The target is cytochrome c from Hyphomicrobiales, a heme protein, and the sequence shown may be just one domain of it. The binder is a 112-residue nanobody, numbered sequentially along its chain.

Target: MKRTVFVASLLALGVTAAIAQSDVVEQRQDLMKQMGAQTRPIGGMLRGQEPFDLAKVQAGLKVFADNSQKAATLFPENTKGVGDTEALPSIWENKPKFDTAMSKFNQDAKTALASIKDEASFKAEMPKVMQNCGACHNDFRKKS

Starting nanobody: EVQLVESGGGLVQAGGSLRLSCVASGIDGPLVFMAWYRQPPGNERDWVATIVGELTKYADSVKGRFTVSRDNAKNTLYLQMNSLEPEDTATYYCWDHFDEIWGQGTLVTVSS

The predicted pose of the binder on its target:
């Protein structure tokens, strides 16, 4: 009986983390969409098409750091293949590689947030962040 | 509208070399964040190389043999492929990360 209560408590915690599998899928999609939305203004500044704006760079890096950390917890096994999503099965087929990629992206975003202080440091450091984002995106997102 | 057009593919013997080109149109400014992918016959599309700013990165299978570069004056991305192996046979695609646009691909066939 005590083990049954303990198992039920663990299932309840697991269920609350995965309450409504469609909600988890929608949350990770929204987090990815928010991060993707930062790439256009960052790209514009890197291309010299928009003036450098430190506040926008810092905001984008904060979104990368916050959302990568949160999203890393939103790929439980019971959401594999749930809904019509852009997430590839390779995420779950090589979960340690995916987790490592998300952790590296989070860390690089935090490092850049601390080190970028002007346009020169932005041009030197932001490519390091974007390189990780691209690699993760290319391995684990459906190409359409 | 951004368009990417690959060229330079063809038939080459193992150990040979090819240089692929990807000409971009409709982009105002430098090619900042670009990549090469390849799709072997009957297989999924695989990452090959990325260039962002001055940084380059390569898949382990091509490291030391392939070099990605770019000429912003010509709006062209390049992939220099040396020491080609039969396993390099694939359709090669150019990708613009910021605009999320694929090229149409160029076929590379490496004969043994």
């Amino acid at each position: 009986m005590k083990r049954t209560v303990f198992v039920a408590s663990l299932l309840a915690l697991g269920v609350t983390a995965a309450i409504a599998q469609s909600d988890v899928v929608e949350q990770r999609q929204d987090l990815m969409k928010q991060m993707g939305a930062q790439t256009r203004p960052i790209g514009g500044m890197l291309r010299g098409q928009e003036p450098f704006d430190l506040a926008k760079v810092q905001a984008g890096l904060k979104v990368f750091a916050d959302n990568s950390q949160k999203a890393a917890t939103l790929f439980p096994e019971n959401t594999k293949g749930v809904g019509d999503t852009e997430a590839l099965p390779s995420i779950w087929e090589n979960k340690p590689k995916f987790d490592t990629a998300m952790s590296k992206f989070n860390q690089d975003a935090k490092t850049a947030l601390a080190s970028i202080k002007d346009e020169a440091s932005f041009k030197a450091e932001m490519p390091k962040v974007m390189q990780n984002c691209g690699a993760c995106h290319n391995d684990f997102r459906k190409k359409s | 509208e951004v368009q990417l057009v690959e060229s330079g593919g063809g038939l080459v013997q193992a150990g040979g070399s090819l240089r692929l080109s990807c000409v971009a149109s409709g982009i105002d400014g430098p090619l900042v964040f670009m990549a090469w992918y390849r799709q072997p016959p009957g297989n999924e599309r695989d990452w090959v190389a990325t260039i962002v700013g001055e940084l380059t990165k390569y898949a382990d299978s091509v490291k030391g043999r392939f070099t990605v570069s770019r000429d912003n004056a010509k709006n062209t991305l390049y992939l220099q492929m040396n020491s080609l192996e039969p396993e390099d046979t694939a359709t090669y695609y150019c990708w613009d990360h910021f605009d999320e646009i694929w090229g149409q691909g160029t076929l590379v066939t490496v004969s043994s």

The site is mostly helical, spanning target Thr39 to Gln49 and Lys123 to Ser144. All structures and binding effects here are computed estimates, not measurements.

## Variant 1

How does F33G/V52F/K57Y, in CDR1 and CDR2, compare with the starting design?

Result: Predicted affinity is far lower, and no reliable pose emerges. The original side chains cover target Met130, Pro127 and Gln131, but blame cannot be divided among the changes.

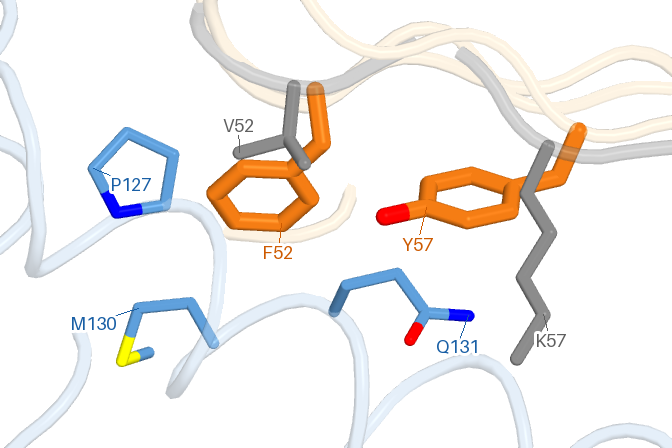
V52F and K57Y near target Pro127, Met130 and Gln131, with old side chains gray, new ones orange and target residues blue. Each close-up shows one of several predicted models, with close polar atoms joined by dashes; a bond that most other predictions lack is treated as absent in the text.

## Variant 2

What does G53L do in CDR2?

Result: Predicted affinity is higher, making this the running best. Glycine only grazes target Pro127, whereas leucine rests against Pro127, Leu46 and Lys123, probably filling a nonpolar gap. Binder Thr50 also gains a backbone hydrogen bond to target Gln131.

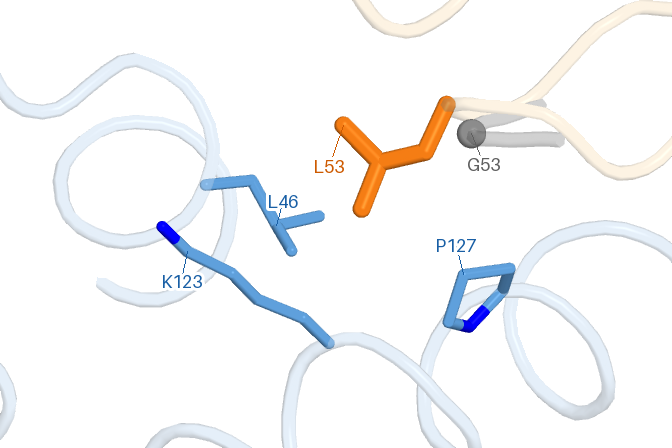
G53L with target Leu46, Lys123 and Pro127.

## Variant 3

What follows from F33W in CDR1?

Result: Predicted affinity is about level, so the change is not kept. The larger ring adds target Thr39 and Cys133 to the existing Met130 contact, without evident benefit.

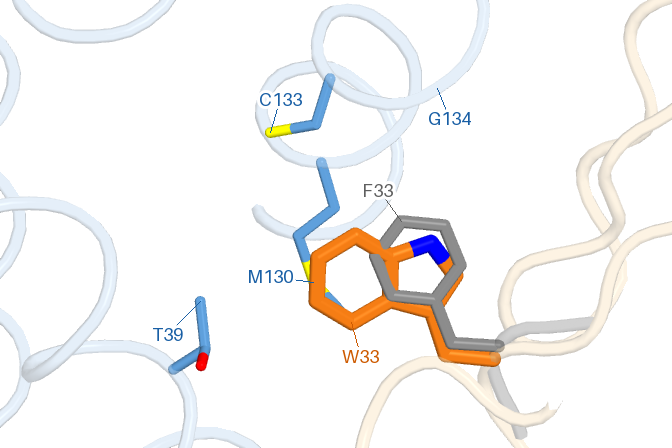
F33W with target Thr39, Met130, Cys133 and Gly134.

## Variant 4

How does P30I/V32F/L53G fare?

Result: Predicted affinity hardly moves, and the running best stands. The binder loses its Leu53 contacts, but Phe32 touches target Leu46 and Pro127, and Ile30 forms a backbone hydrogen bond with target Arg47. These CDR1 changes may offset the missing leucine.

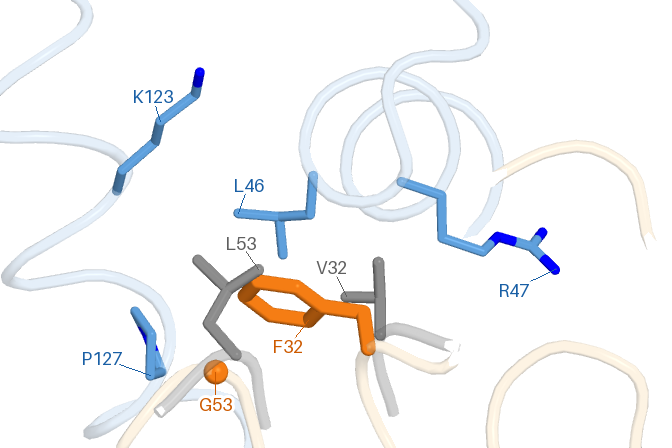
V32F and L53G with target Leu46, Arg47, Lys123 and Pro127.

## Variant 5

What about P30K/F33W/F98Y, across CDR1 and CDR3?

Result: This is a better predicted binder, and all three changes carry forward. Binder Phe98 lay against target Gly43, Leu46 and Met130; tyrosine lies along Arg40, Gly43, Gly44 and Arg47 and hydrogen-bonds to Gln49. Binder Lys30 makes little contact, and F33W alone was neutral, so the tyrosine is a plausible but unproven contributor.

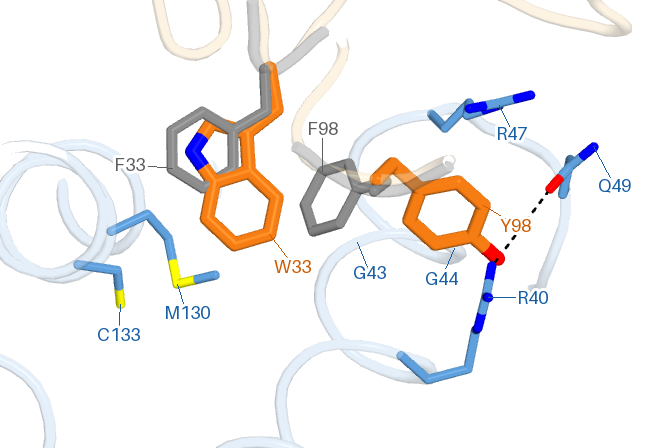
F98Y and F33W with target Arg40, Gly43, Gly44, Arg47, Gln49, Met130 and Cys133.

## Variant 6

What happens with D96Q in CDR3?

Result: Predicted affinity is far lower, with no dependable pose. Binder Asp96 scarcely reaches target Arg47 in the running best, so contacts do not explain this. It may support the loop's shape or supply useful negative charge.

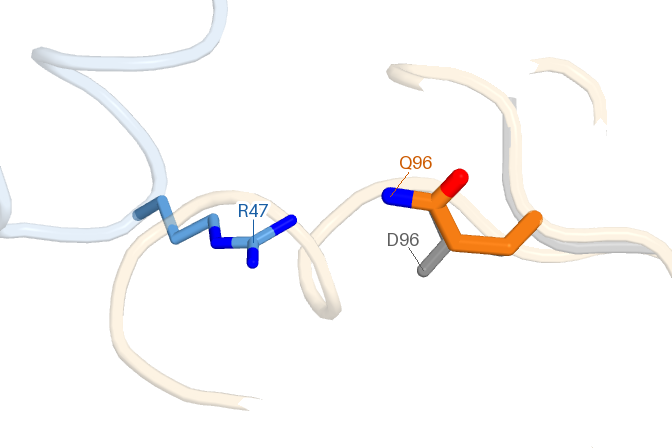
D96Q laid onto the earlier design's pose, beside target Arg47.

## Variant 7

How does V52A/Y98H/D99E compare?

Result: It is a much poorer predicted binder. Binder Ala52 no longer reaches target Met130, and His98 loses target Gly44, while Glu99 preserves the salt bridge to target Arg47. Reduced packing may be responsible, though no change is isolated.

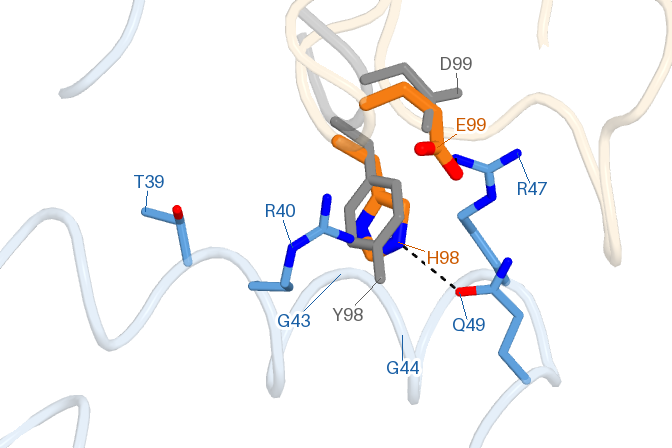
Y98H and D99E with target Thr39, Arg40, Gly43, Gly44, Arg47 and Gln49.

## Variant 8

What is the effect of W33I?

Result: Predicted affinity is lower. Tryptophan spans target Thr39, Met130 and Cys133, whereas isoleucine merely brushes Gly43 and Met130. Since phenylalanine served about as well as tryptophan, this spot seems to prefer a broad aromatic ring.

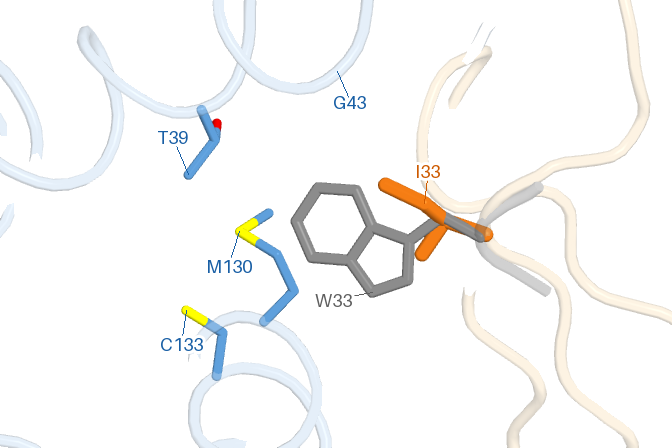
W33I with target Thr39, Gly43, Met130 and Cys133.

## Variant 9

Where does W33H/Y98E/D99G lead?

Result: To far lower predicted affinity. Binder His33 retains only target Met130, and Gly99 has no lasting contact. Binder Glu98 forms a salt bridge with target Arg47 but abandons Arg40, Gly44 and Gln49. The new charge pair apparently cannot cover the combined losses.

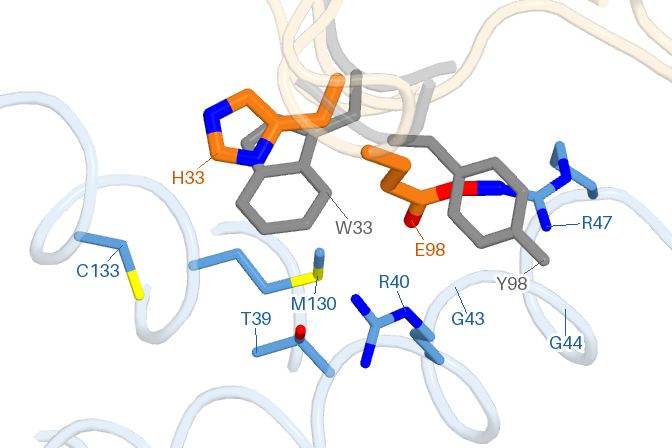
Y98E and W33H with target Thr39, Arg40, Gly43, Gly44, Arg47, Met130 and Cys133.

## Variant 10

What does D99M do in CDR3?

Result: Predicted affinity is essentially unchanged, and the aspartate stays. Methionine gives up the salt bridge to target Arg47, and binder Tyr98 loses its hydrogen bond to target Gln49. Neither seems essential, perhaps because water competes for such polar groups.

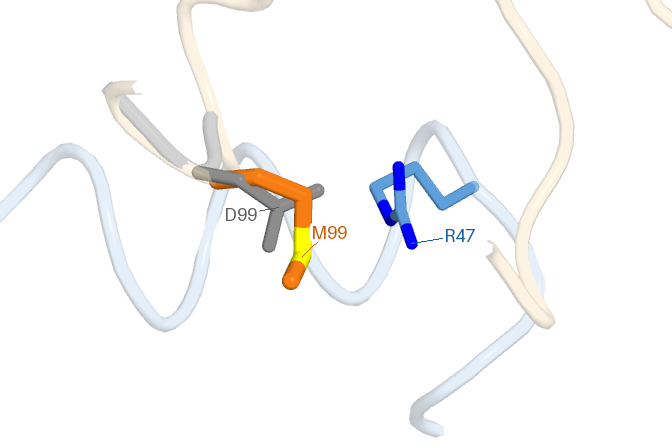
D99M beside target Arg47.

## Variant 11

How does K30Y/D96T/Y98F perform?

Result: This is a far poorer predicted binder, lacking a trustworthy pose. Binder Lys30 and Asp96 had only slight contact with target Arg47. Replacing Asp96 is a suspect, given D96Q, but the other changes may contribute.

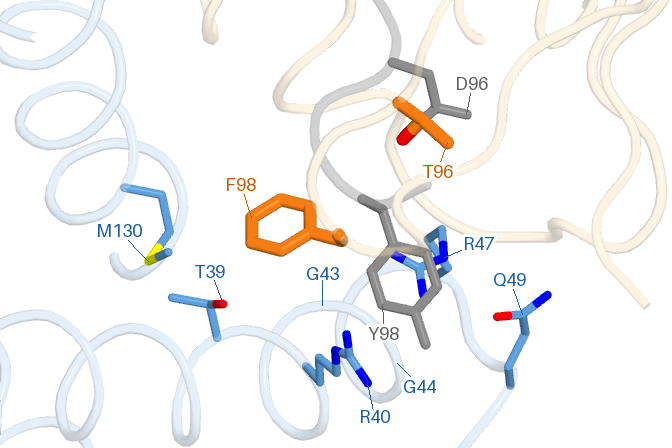
Y98F and D96T with target Thr39, Arg40, Gly43, Gly44, Arg47, Gln49 and Met130.

## Variant 12

What comes of Y98N alone?

Result: Predicted affinity is lower. Asparagine keeps target Gly43 and Arg47 but loses Arg40, Gly44 and Gln49, and CDR2 sheds contacts with target Gln131. Glycines leave a helix's backbone exposed, and a flat ring probably covers it better than a short amide.

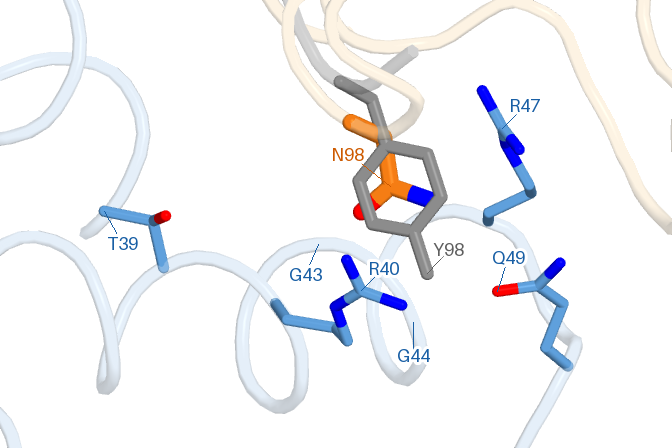
Y98N with target Thr39, Arg40, Gly43, Gly44, Arg47 and Gln49.

## Variant 13

What about T50P/K57E/H97F, across CDR2 and CDR3?

Result: Predicted affinity is far higher, giving a new running best. Binder Glu57 replaces a lysine near target Lys104, plausibly relieving repulsion. Binder Phe97 settles against target Gly134, which histidine only skimmed, and Pro50 still touches target Gln131 despite losing a hydrogen bond. Framework Arg45 and Asp46 gain hydrogen bonds to target Lys143 and Asn138, respectively. The three changes share the credit.

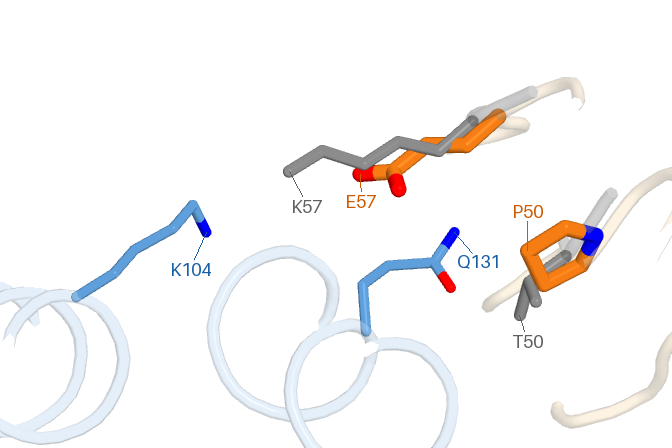
T50P and K57E with target Lys104 and Gln131.

## Variant 14

How does W33Y/E57K/Y98F compare?

Result: It is a poorer predicted binder. Binder Lys57 again sits near positively charged target Lys104, and Phe98 loses hydrogen bonds to target Arg40 and Gln49. Binder Tyr33 trades packing against target Thr39 and Cys133 for hydrogen bonds to the Met130 and Gly134 backbone. Charge repulsion fits the outcome but is not isolated.

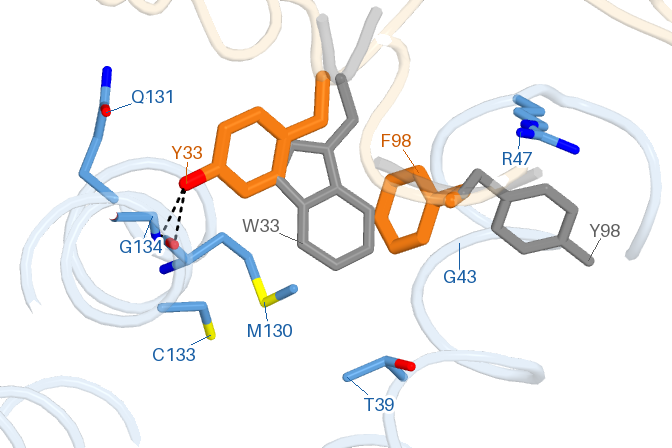
Y98F and W33Y with target Thr39, Gly43, Arg47, Met130, Gln131, Cys133 and Gly134.

## Variant 15

What follows from G29Q/K30Q/V52T, in CDR1 and CDR2?

Result: Predicted affinity is much lower, and the pose is uncertain. Binder Gly29 may allow the loop shape that lets Lys30's backbone bond to target Arg47. Threonine also brings a hydroxyl to where valine met target Pro127 and Met130. Either could matter.

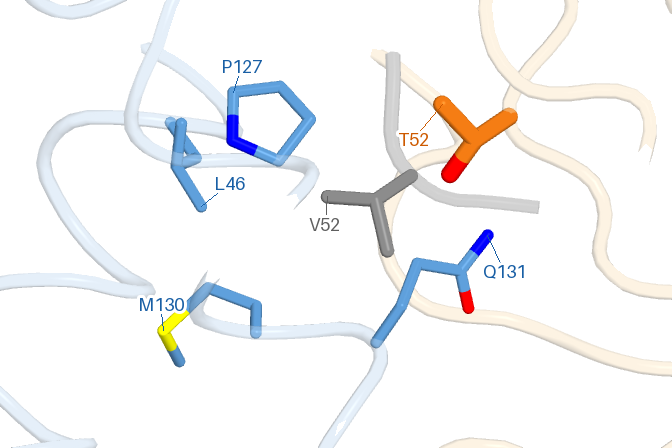
V52T laid onto the earlier design's pose, with target Leu46, Pro127, Met130 and Gln131.

## Variant 16

What happens with D28Y/E57H/D96Q?

Result: The variant is a far poorer predicted binder, with no credible pose. It removes three acids that lay beside target Arg47, Gln49 and Gln131. D96Q was very damaging alone, so little can be inferred about the other two changes.

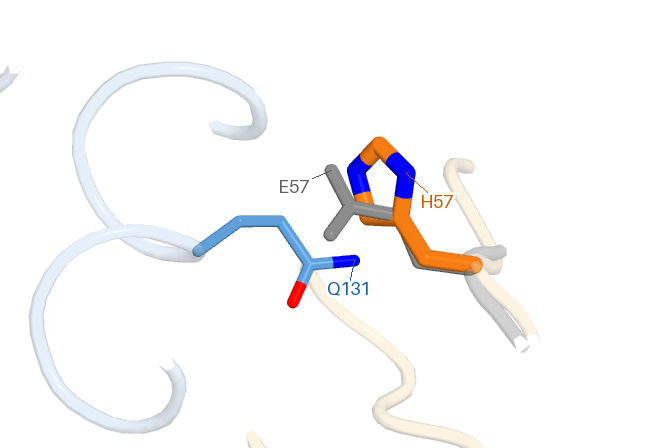
E57H laid onto the earlier design's pose, beside target Gln131.

## What the target wants

The best design is variant 13, which carries P30K/F33W/T50P/G53L/K57E/H97F/F98Y. Its predicted affinity is far higher than the starting design's, and its interface is confidently modelled.

Final nanobody: EVQLVESGGGLVQAGGSLRLSCVASGIDGKLVWMAWYRQPPGNERDWVAPIVLELTEYADSVKGRFTVSRDNAKNTLYLQMNSLEPEDTATYYCWDFYDEIWGQGTLVTVSS

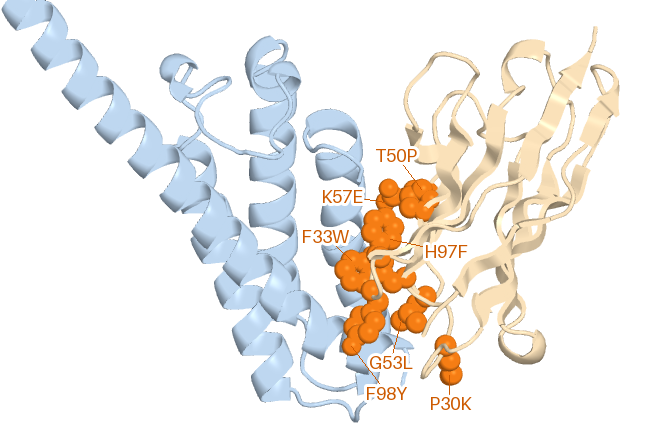
The final complex, with the target pale blue, the binder pale orange and side chains differing from the start as orange spheres.

The predictions favor broad packing over these helices. Single changes support three binder positions: leucine at 53 against target Leu46, Lys123 and Pro127; phenylalanine or tryptophan at 33 over target Met130; and tyrosine at 98 along target Arg40 to Arg47. They also favor keeping binder Asp96, despite its slight contact.

With less certainty, because the changes came together, they favor binder Pro50 beside target Gln131, Phe97 over target Gly134 and Glu57 near target Lys104. Binder Val52 is worth keeping too, since every variant replacing it has much lower predicted affinity.

The predictions argue against small side chains at binder positions 33 and 98, replacing Asp96, and probably positive charge at 57. The salt bridge from binder Asp99 to target Arg47 appears optional.